# Designing an antibody Fv against a (2Fe-2S)-binding protein

Target, a (2Fe-2S)-binding protein: MPHPVAKRSAVPPGTTLRVEVDGVEVLLCNVDGEIYAVEDLCTHDGGPLDQGELQGCRIMCPRHGALFDVTSGRALTLPAVVPLPTYEVRIEGDDIFVEV

Starting Fv, with its heavy chain (HC) and light chain (LC) each numbered sequentially: VH: QVQLVQSGAEVKKPGSSVKVSCKASGGSLNDFQVSWVRQAPGQGLEWMGWIWAIFDVTNYAQKFQGRVIITADESSNTAYMELNSLKSEDTAVYYCAKSSQGLPDSEDEEDHGALTIWGQGTMVTVSS VL: DIVLTQTPLSLPVSLGDQASISCRSSQSLEDDDDDTLLHWYLQKPGQSPKLLIYKVSNRESGVPDRFSGSGSGTDFTLKISRVEAEDLGVYFCSQPGPFLKITFGAGTKLELK

Computed backbone of the complex, before any changes:
């Protein structure tokens, strides 16, 4: 019996929101109206990405400035080389569901 | 081997804007991060911001946030720094510089973020 | 933010002297997972700055071995074993901060007595 992790209206375009889904810290990212979900963990230094900066589909890790593509999880710049885990997102009305 | 060539000196009035160009040759602007650094006469170096042209991602020093716009044009292999609402205190030499900060699969041996290649500088004078 | 404090601000020398320039950071630059990213630049009169030393102690290509860098934590030093005329100018230390925002020290002017 699924229940939503967040309201779509709580994640305006260009913003992020951290949620916990089944013990996993997930970062919801709104890229021009589309919601993507990645693990809220920089794969380089283990720090949370929810304190990072989102520009378009790129999230920047605060400590070392590594960039990731939130649509795919791909690491874009050094020092990051390992992609972020990504999660499937489903929207029903204003409700966001994430499969971990 | 990458080279950076900047536009010529400019004289501006207070309240106007300036846009300095930085043309890369010997390599693609999309392969590296470019920083902008200024130096007022007799003063030290002051970092203004950087751009990853390939991703169109920028970051600015807090002091310049809201006044500086850093852009890049892939077709001309040129980065730009625009500084708005000029004051006499903005009189300085403006430099662009290539960072050693790299991309995955980069051929660079080290990825330490130092500014390895500098443009020749552009003098911007703001006076009445 | 991290502040880099250079001493001295002016260093008068004779050619052939040993010179020593200090850069102190307001907090440790040591990172358990990464190198210490403290860099040194030289700006000769009328020229753009040039990278001299990266990551505390590594000389950039073409830099003479009379230049050496050392230090850890908050205290870093650039030494010139025998100053030559082409070494005159202003020396800056620098480091990246969060989001790769670069900080420079105020500079040390190496000049003839």
């Amino acid at each position: 019996m699924p229940h939503p992790v967040a309201k779509r209206s709580a994640v305006p375009p260009g913003t992020t929101l951290r949620v916990e889904v089944d013990g996993v810290e997930v970062l919801l990212c709104n890229v021009d109206g589309e919601i993507y979900a990645v693990e809220d963990l920089c794969t380089h230094d283990g720090g949370p990405l929810d304190q990072g900066e989102l520009q378009g589909c790129r999230i920047m890790c605060p400590r070392h400035g590594a960039l990731f593509d939130v649509t795919s999880g791909r690491a874009l710049t050094l020092p990051a080389v390992v992609p972020l885990p990504t999660y499937e997102v489903r929207i029903e009305g204003d409700d966001i569901f994430v499969e971990v | 081997q990458v080279q950076l060539v900047q536009s010529g000196a400019e004289v501006k009035k207070p309240g106007s804007s300036v846009k300095v160009s930085c043309k890369a040759s010997g390599g693609s602007l999309n392969d590296f991060q470019v920083s902008w650094v200024r130096q007022a006469p007799g003063q030290g170096l002051e970092w203004m911001g950087w751009i990853w042209a390939i991703f169109d991602v920028t970051n600015y020093a807090q002091k310049f946030q809201g006044r500086v716009i850093i852009t890049a044009d892939e077709s001309s292999n040129t980065a730009y720094m625009e500084l708005n609402s000029l004051k006499s205190e903005d009189t300085a030499v403006y430099y662009c510089a290539k960072s050693s900060q790299g991309l995955p699969d980069s051929e660079d041996e080290e990825d330490h973020g130092a500014l390895t290649i500098w443009g020749q500088g552009t003098m911007v004078t703001v006076s009445s | 933010d991290i502040v880099l404090t250079q001493t001295p601000l002016s260093l008068p020398v004779s050619l052939g002297d040993q010179a020593s320039i200090s850069c102190r950071s307001s907090q440790s630059l040591e990172d358990d997972d990464d190198d210490t990213l403290l860099h040194w630049y030289l700006q000769k009169p009328g020229q753009s700055p040039k990278l001299l030393i990266y990551k505390v102690s590594n000389r950039e290509s073409g830099v003479p071995d009379r230049f050496s860098g050392s230090g850890s934590g908050t205290d870093f030093t650039l030494k010139i074993s025998r100053v030559e005329a082409e070494d005159l100018g202003v020396y800056f230390c620098s480091q990246p901060g969060p989001f790769l925002k670069i900080t420079f020290g105020a500079g040390t002017k190496l000049e003839l007595k």

All structures and binding effects here come from computation rather than measurement.

## The loops along the target's surface

Problem: HC G102, in CDR-H3, forms a backbone-to-backbone hydrogen bond with target L78. What does G102A do?

Solution: The modelled interface is essentially unchanged, and the starting design remains the running best. Alanine keeps the bond, which needs no side chain, and its methyl group finds no new partner.

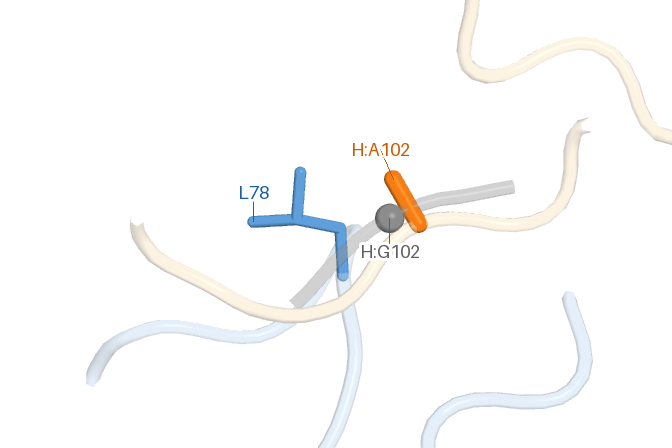
HC G102A beside target L78, with the old side chain in gray, the new one in orange and target residues in blue. Dashes in these pictures mark polar contacts in a single prediction; the text follows the consensus of the predictions, so the two can differ.

Problem: HC T58, in CDR-H2, has a backbone hydrogen bond with target Q55. How does T58R fare?

Solution: The substitution is computed to be favorable and joins the running best. Arginine keeps the same bond and adds no contact, so the contacts leave the gain unexplained.

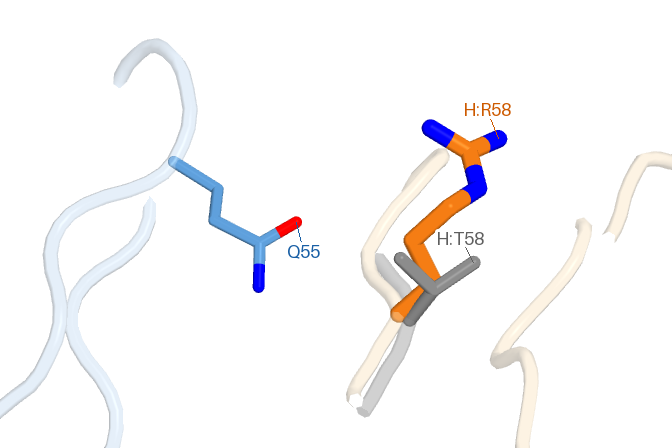
HC T58R with target Q55.

Problem: LC L100, in CDR-L3, rests against target G65. What follows from L100Y?

Solution: The modelled interface deteriorates sharply, so leucine stays. Tyrosine touches target H64 and hydrogen-bonds to its backbone, while HC Q101 gains a bond to the target G65 backbone and LC F99 meets target C61. However, the salt bridge from LC D31 to target R63 disappears, as does the hydrogen bond from LC D34 to target H44. The bulky ring probably disturbs the neighboring polar contacts.

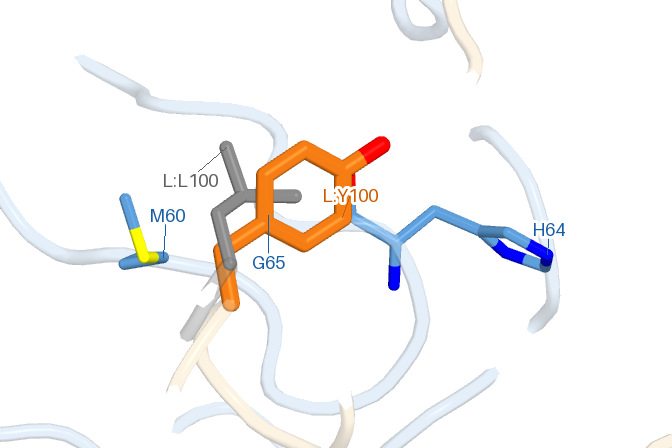
LC L100Y with target M60, H64 and G65.

Problem: HC L103, in CDR-H3, only grazes target L76, T77 and L78. Does L103I make a difference?

Solution: The prediction hardly moves, and the substitution is not kept. Isoleucine is just as peripheral, which may explain why these isomers are interchangeable. HC Q101 gains a hydrogen bond to the target L78 backbone and HC P104 touches L78, with no net benefit.

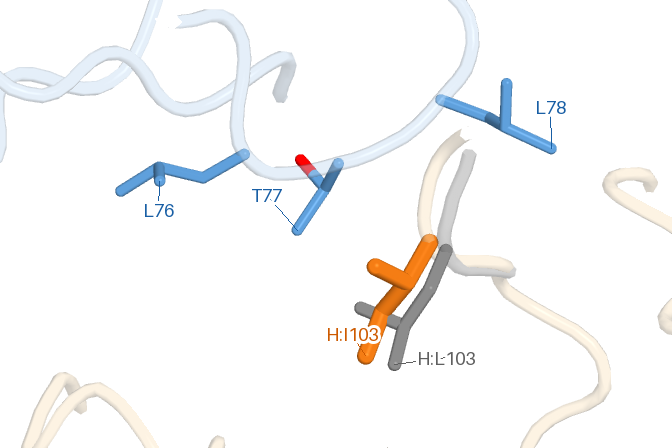
HC L103I with target L76, T77 and L78.

## Around target M60 and H64

Problem: HC V57, in CDR-H2, lies against target Q55, R58 and L67. What happens with V57Y?

Solution: The modelled interface improves, and the running best now carries HC V57Y + T58R. Tyrosine retains those contacts, reaches target I59 and M60, and hydrogen-bonds to the backbone of target E53. LC F99 also gains contact with target C61. The likely advantage is a ring that covers more surface, tipped by a hydroxyl that can reach the target's main chain.

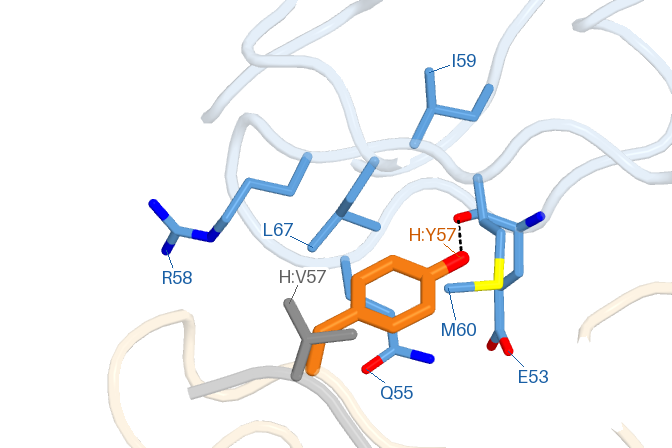
HC V57Y with target E53, Q55, R58, I59, M60 and L67.

Problem: LC D34, in CDR-L1, touches and hydrogen-bonds to target H44 and H64. What is the effect of the longer, neutral side chain in D34Q?

Solution: The variant is computed to be about level with the running best, which keeps aspartate. Glutamine touches both histidines but bonds only to H44, and LC L100 loses contact with H64. Neither the negative charge nor the bond to H64 appears essential.

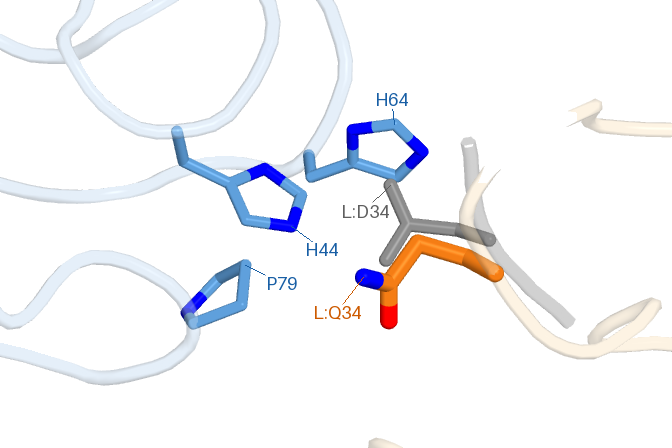
LC D34Q with target H44, H64 and P79.

Problem: LC F99, in CDR-L3, covers target Q51, G52, M60, C61 and P62, and shares a backbone-to-backbone hydrogen bond with P62. How does F99L compare?

Solution: This change is computed to be unfavorable and is dropped. Leucine holds on to M60, P62 and the backbone bond but no longer reaches Q51, G52 or C61, although LC L100 now touches M60. The patch seems to need the breadth of an aromatic ring as well as hydrophobicity.

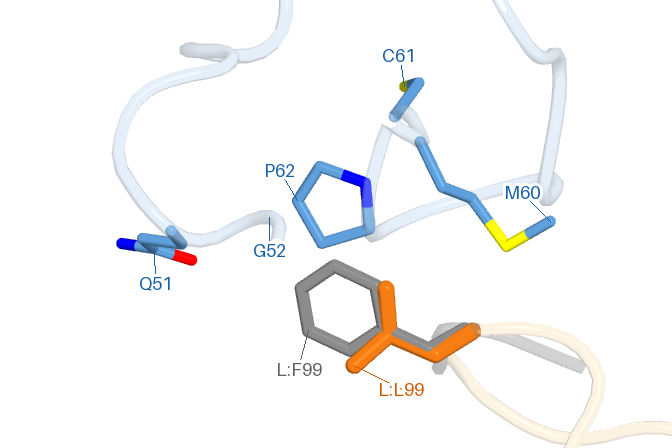
LC F99L with target Q51, G52, M60, C61 and P62.

Problem: In the running best, LC L100 contacts target H64 and G65. Where does L100M lead?

Solution: The modelled interface deteriorates, and leucine is retained. Methionine touches the same residues, so the contacts do not account for the loss. Considering tyrosine too, this spot may prefer a compact side chain to a longer one.

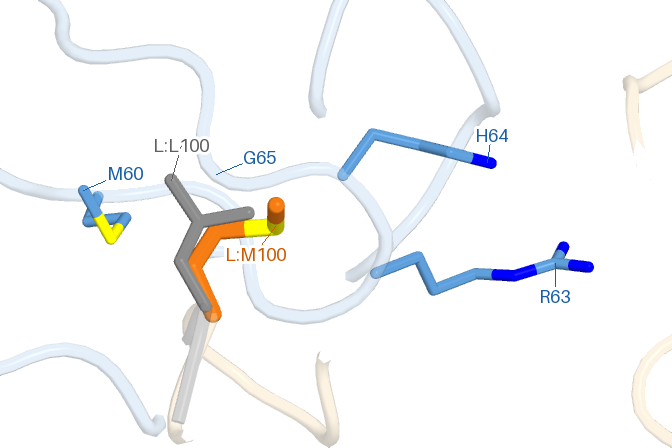
LC L100M with target M60, R63, H64 and G65.

Problem: HC Y57 hydrogen-bonds to the target E53 backbone and lies across target Q55, R58, I59, M60 and L67. What comes of Y57L?

Solution: Leucine is computed to be strongly unfavorable, and tyrosine stays. Only the contacts with Q55 and L67 survive. HC F55 also loses its backbone hydrogen bond with target R58, LC D34 its bond to target H44, and LC F99 its contact with target Q51. HC N59 gains a hydrogen bond to target E53 and LC F99 touches E53, but these do not compensate. Leucine presumably lacks both the reach and the polar tip that the site rewards.

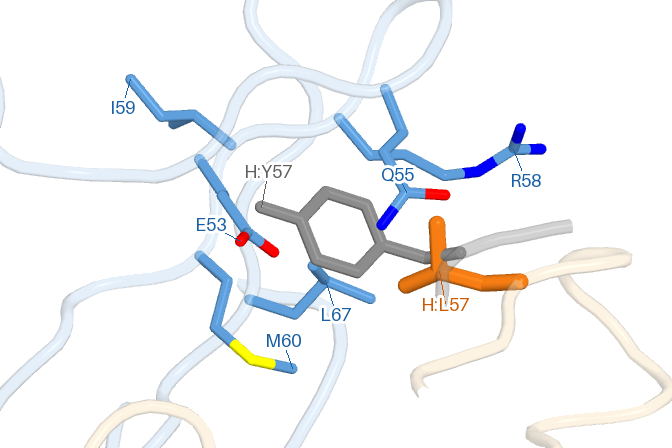
HC Y57L with target E53, Q55, R58, I59, M60 and L67.

## The target's A75–L78 loop and neighboring surfaces

Problem: HC P104, in CDR-H3, sits against target L76 and T77. What does P104V bring?

Solution: With valine the modelled interface improves, and the substitution enters the running best. It adds a contact with target A75 and a backbone-to-backbone hydrogen bond with L76, while HC Y57 gains a bond to the target M60 backbone. Proline has no backbone NH to donate, so replacing it plausibly lets the two main chains pair.

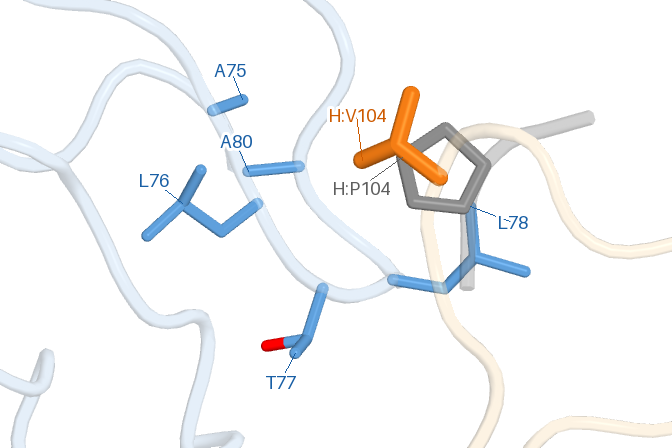
HC P104V with target A75, L76, T77, L78 and A80.

Problem: HC Y57 now bonds to the backbones of target E53 and M60, while still touching target Q55, R58, I59, M60 and L67. How does Y57R perform?

Solution: The variant is computed to be much less favorable and is set aside. Its modelled placement is too uncertain for contacts to be assigned. A positive charge near target R58 could be a liability, but that is conjecture.

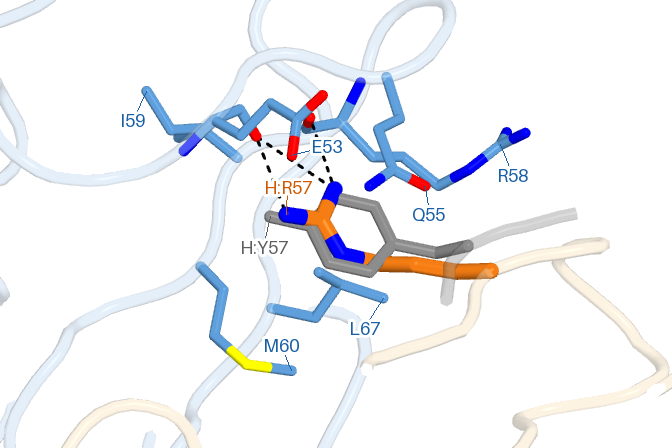
HC Y57R with target E53, Q55, R58, I59, M60 and L67.

Problem: From that same HC Y57, spanning target E53 to M60 and touching L67, what does trimming the side chain with Y57A do?

Solution: The modelled interface deteriorates greatly, leaving the running best as it is. Alanine merely brushes target Q55 and R58, and both hydrogen bonds vanish. LC F99 loses target Q51, and a new bond from HC Q101 to the target L78 backbone is no remedy. Tyrosine's side chain appears to be a major anchor.

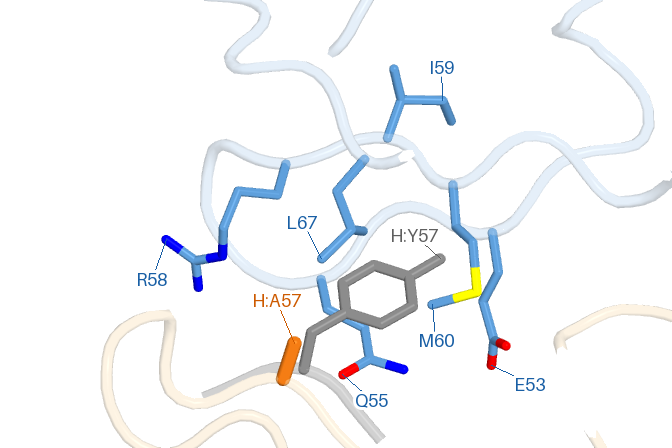
HC Y57A with target E53, Q55, R58, I59, M60 and L67.

Problem: HC V104 contacts target A75, L76 and T77 and pairs with the L76 backbone. What is the result of V104Y?

Solution: Tyrosine here is computed to be unfavorable, so valine remains. The local contacts and backbone bond persist, but HC Y57 loses its bond to the target M60 backbone. The larger side chain may shift how the binder sits, suggesting that size matters alongside the free NH.

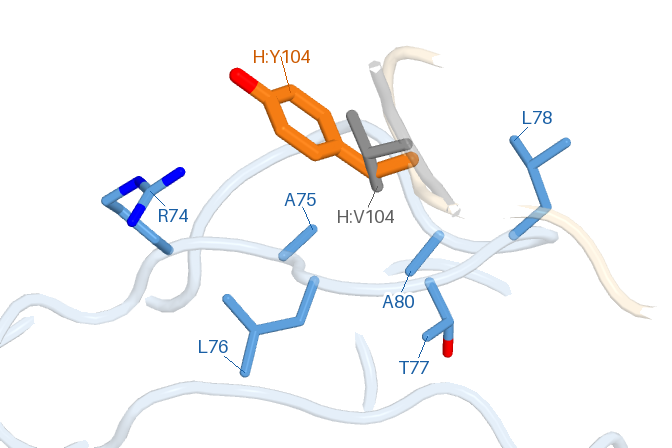
HC V104Y with target R74, A75, L76, T77, L78 and A80.

Problem: HC Y57 lays its ring over target Q55, R58, I59, M60 and L67 and bonds to the E53 and M60 backbones. How does another polar ring fare in Y57H?

Solution: A large deterioration of the modelled interface follows, and histidine is not adopted. It touches Q55, R58 and L67, but misses I59 and M60 and makes neither hydrogen bond. The smaller ring is probably too short to span the site.

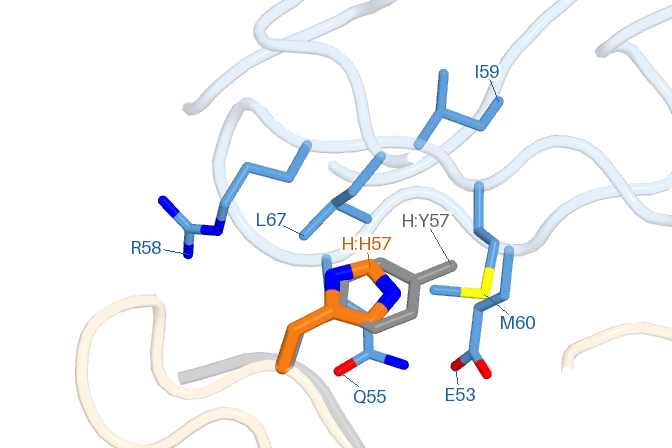
HC Y57H with target E53, Q55, R58, I59, M60 and L67.

Problem: LC D34 hydrogen-bonds to target H44 and H64 and rests against H64. What about D34E, which lengthens the side chain but keeps its charge?

Solution: The modelled interface holds steady, and the running best is unchanged. Like glutamine, glutamate bonds to H44 and touches H64 without bonding to it. The position seems tolerant of related polar side chains.

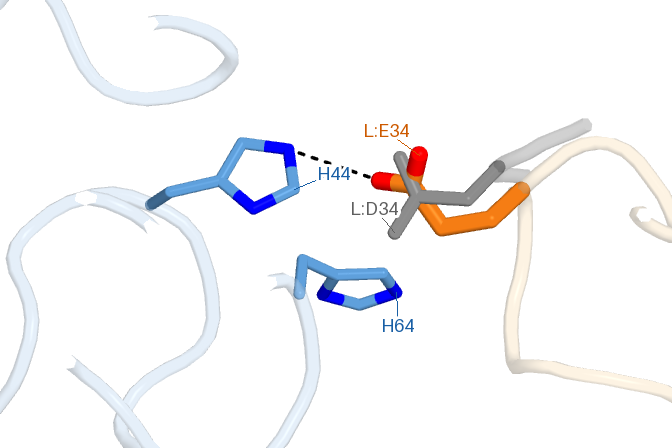
LC D34E with target H44 and H64.

## The whole interface

The best design overall carries HC V57Y + T58R + P104V. Its interface is modelled with confidence and is computed to be far more favorable than the starting one.

Final sequence: VH: QVQLVQSGAEVKKPGSSVKVSCKASGGSLNDFQVSWVRQAPGQGLEWMGWIWAIFDYRNYAQKFQGRVIITADESSNTAYMELNSLKSEDTAVYYCAKSSQGLVDSEDEEDHGALTIWGQGTMVTVSS VL: DIVLTQTPLSLPVSLGDQASISCRSSQSLEDDDDDTLLHWYLQKPGQSPKLLIYKVSNRESGVPDRFSGSGSGTDFTLKISRVEAEDLGVYFCSQPGPFLKITFGAGTKLELK

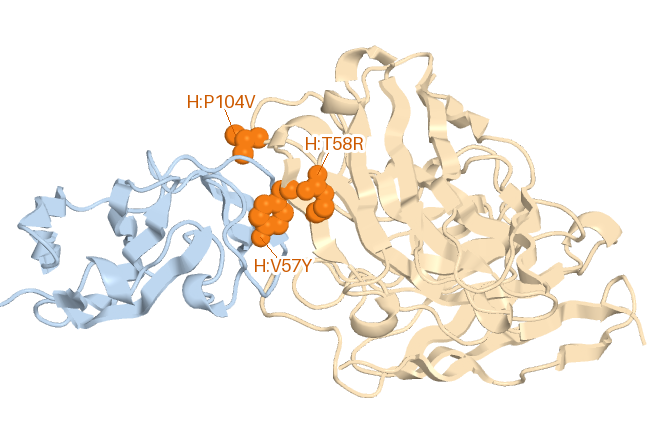
The final complex, with the target in pale blue, the binder in pale orange and the side chains that differ from the start as orange spheres.

The predictions favor aromatic rings on either side of target M60. At HC 57 they call for tyrosine, which combines broad coverage with hydrogen bonds to the target backbone. Valine does less well, and leucine, alanine, histidine and arginine do far worse. At LC 99, phenylalanine covers the patch around target P62 better than leucine. HC W50, W52 and F55 supply further aromatic contacts with target M60, T77 and L67, though their importance is untested.

Along target A75 to L78, the predictions favor main-chain pairing through HC 102 and 104, with compact valine at 104 in preference to proline or tyrosine. They also prefer leucine at LC 100, and arginine over threonine at HC 58 for reasons the contacts do not reveal. Near the target histidines, LC 34 accepts aspartate, glutamate or glutamine, and HC 102 and 103 tolerate the conservative changes tried. The moves to avoid are shrinking the rings at HC 57 and LC 99 and placing long or bulky side chains at LC 100 and HC 104.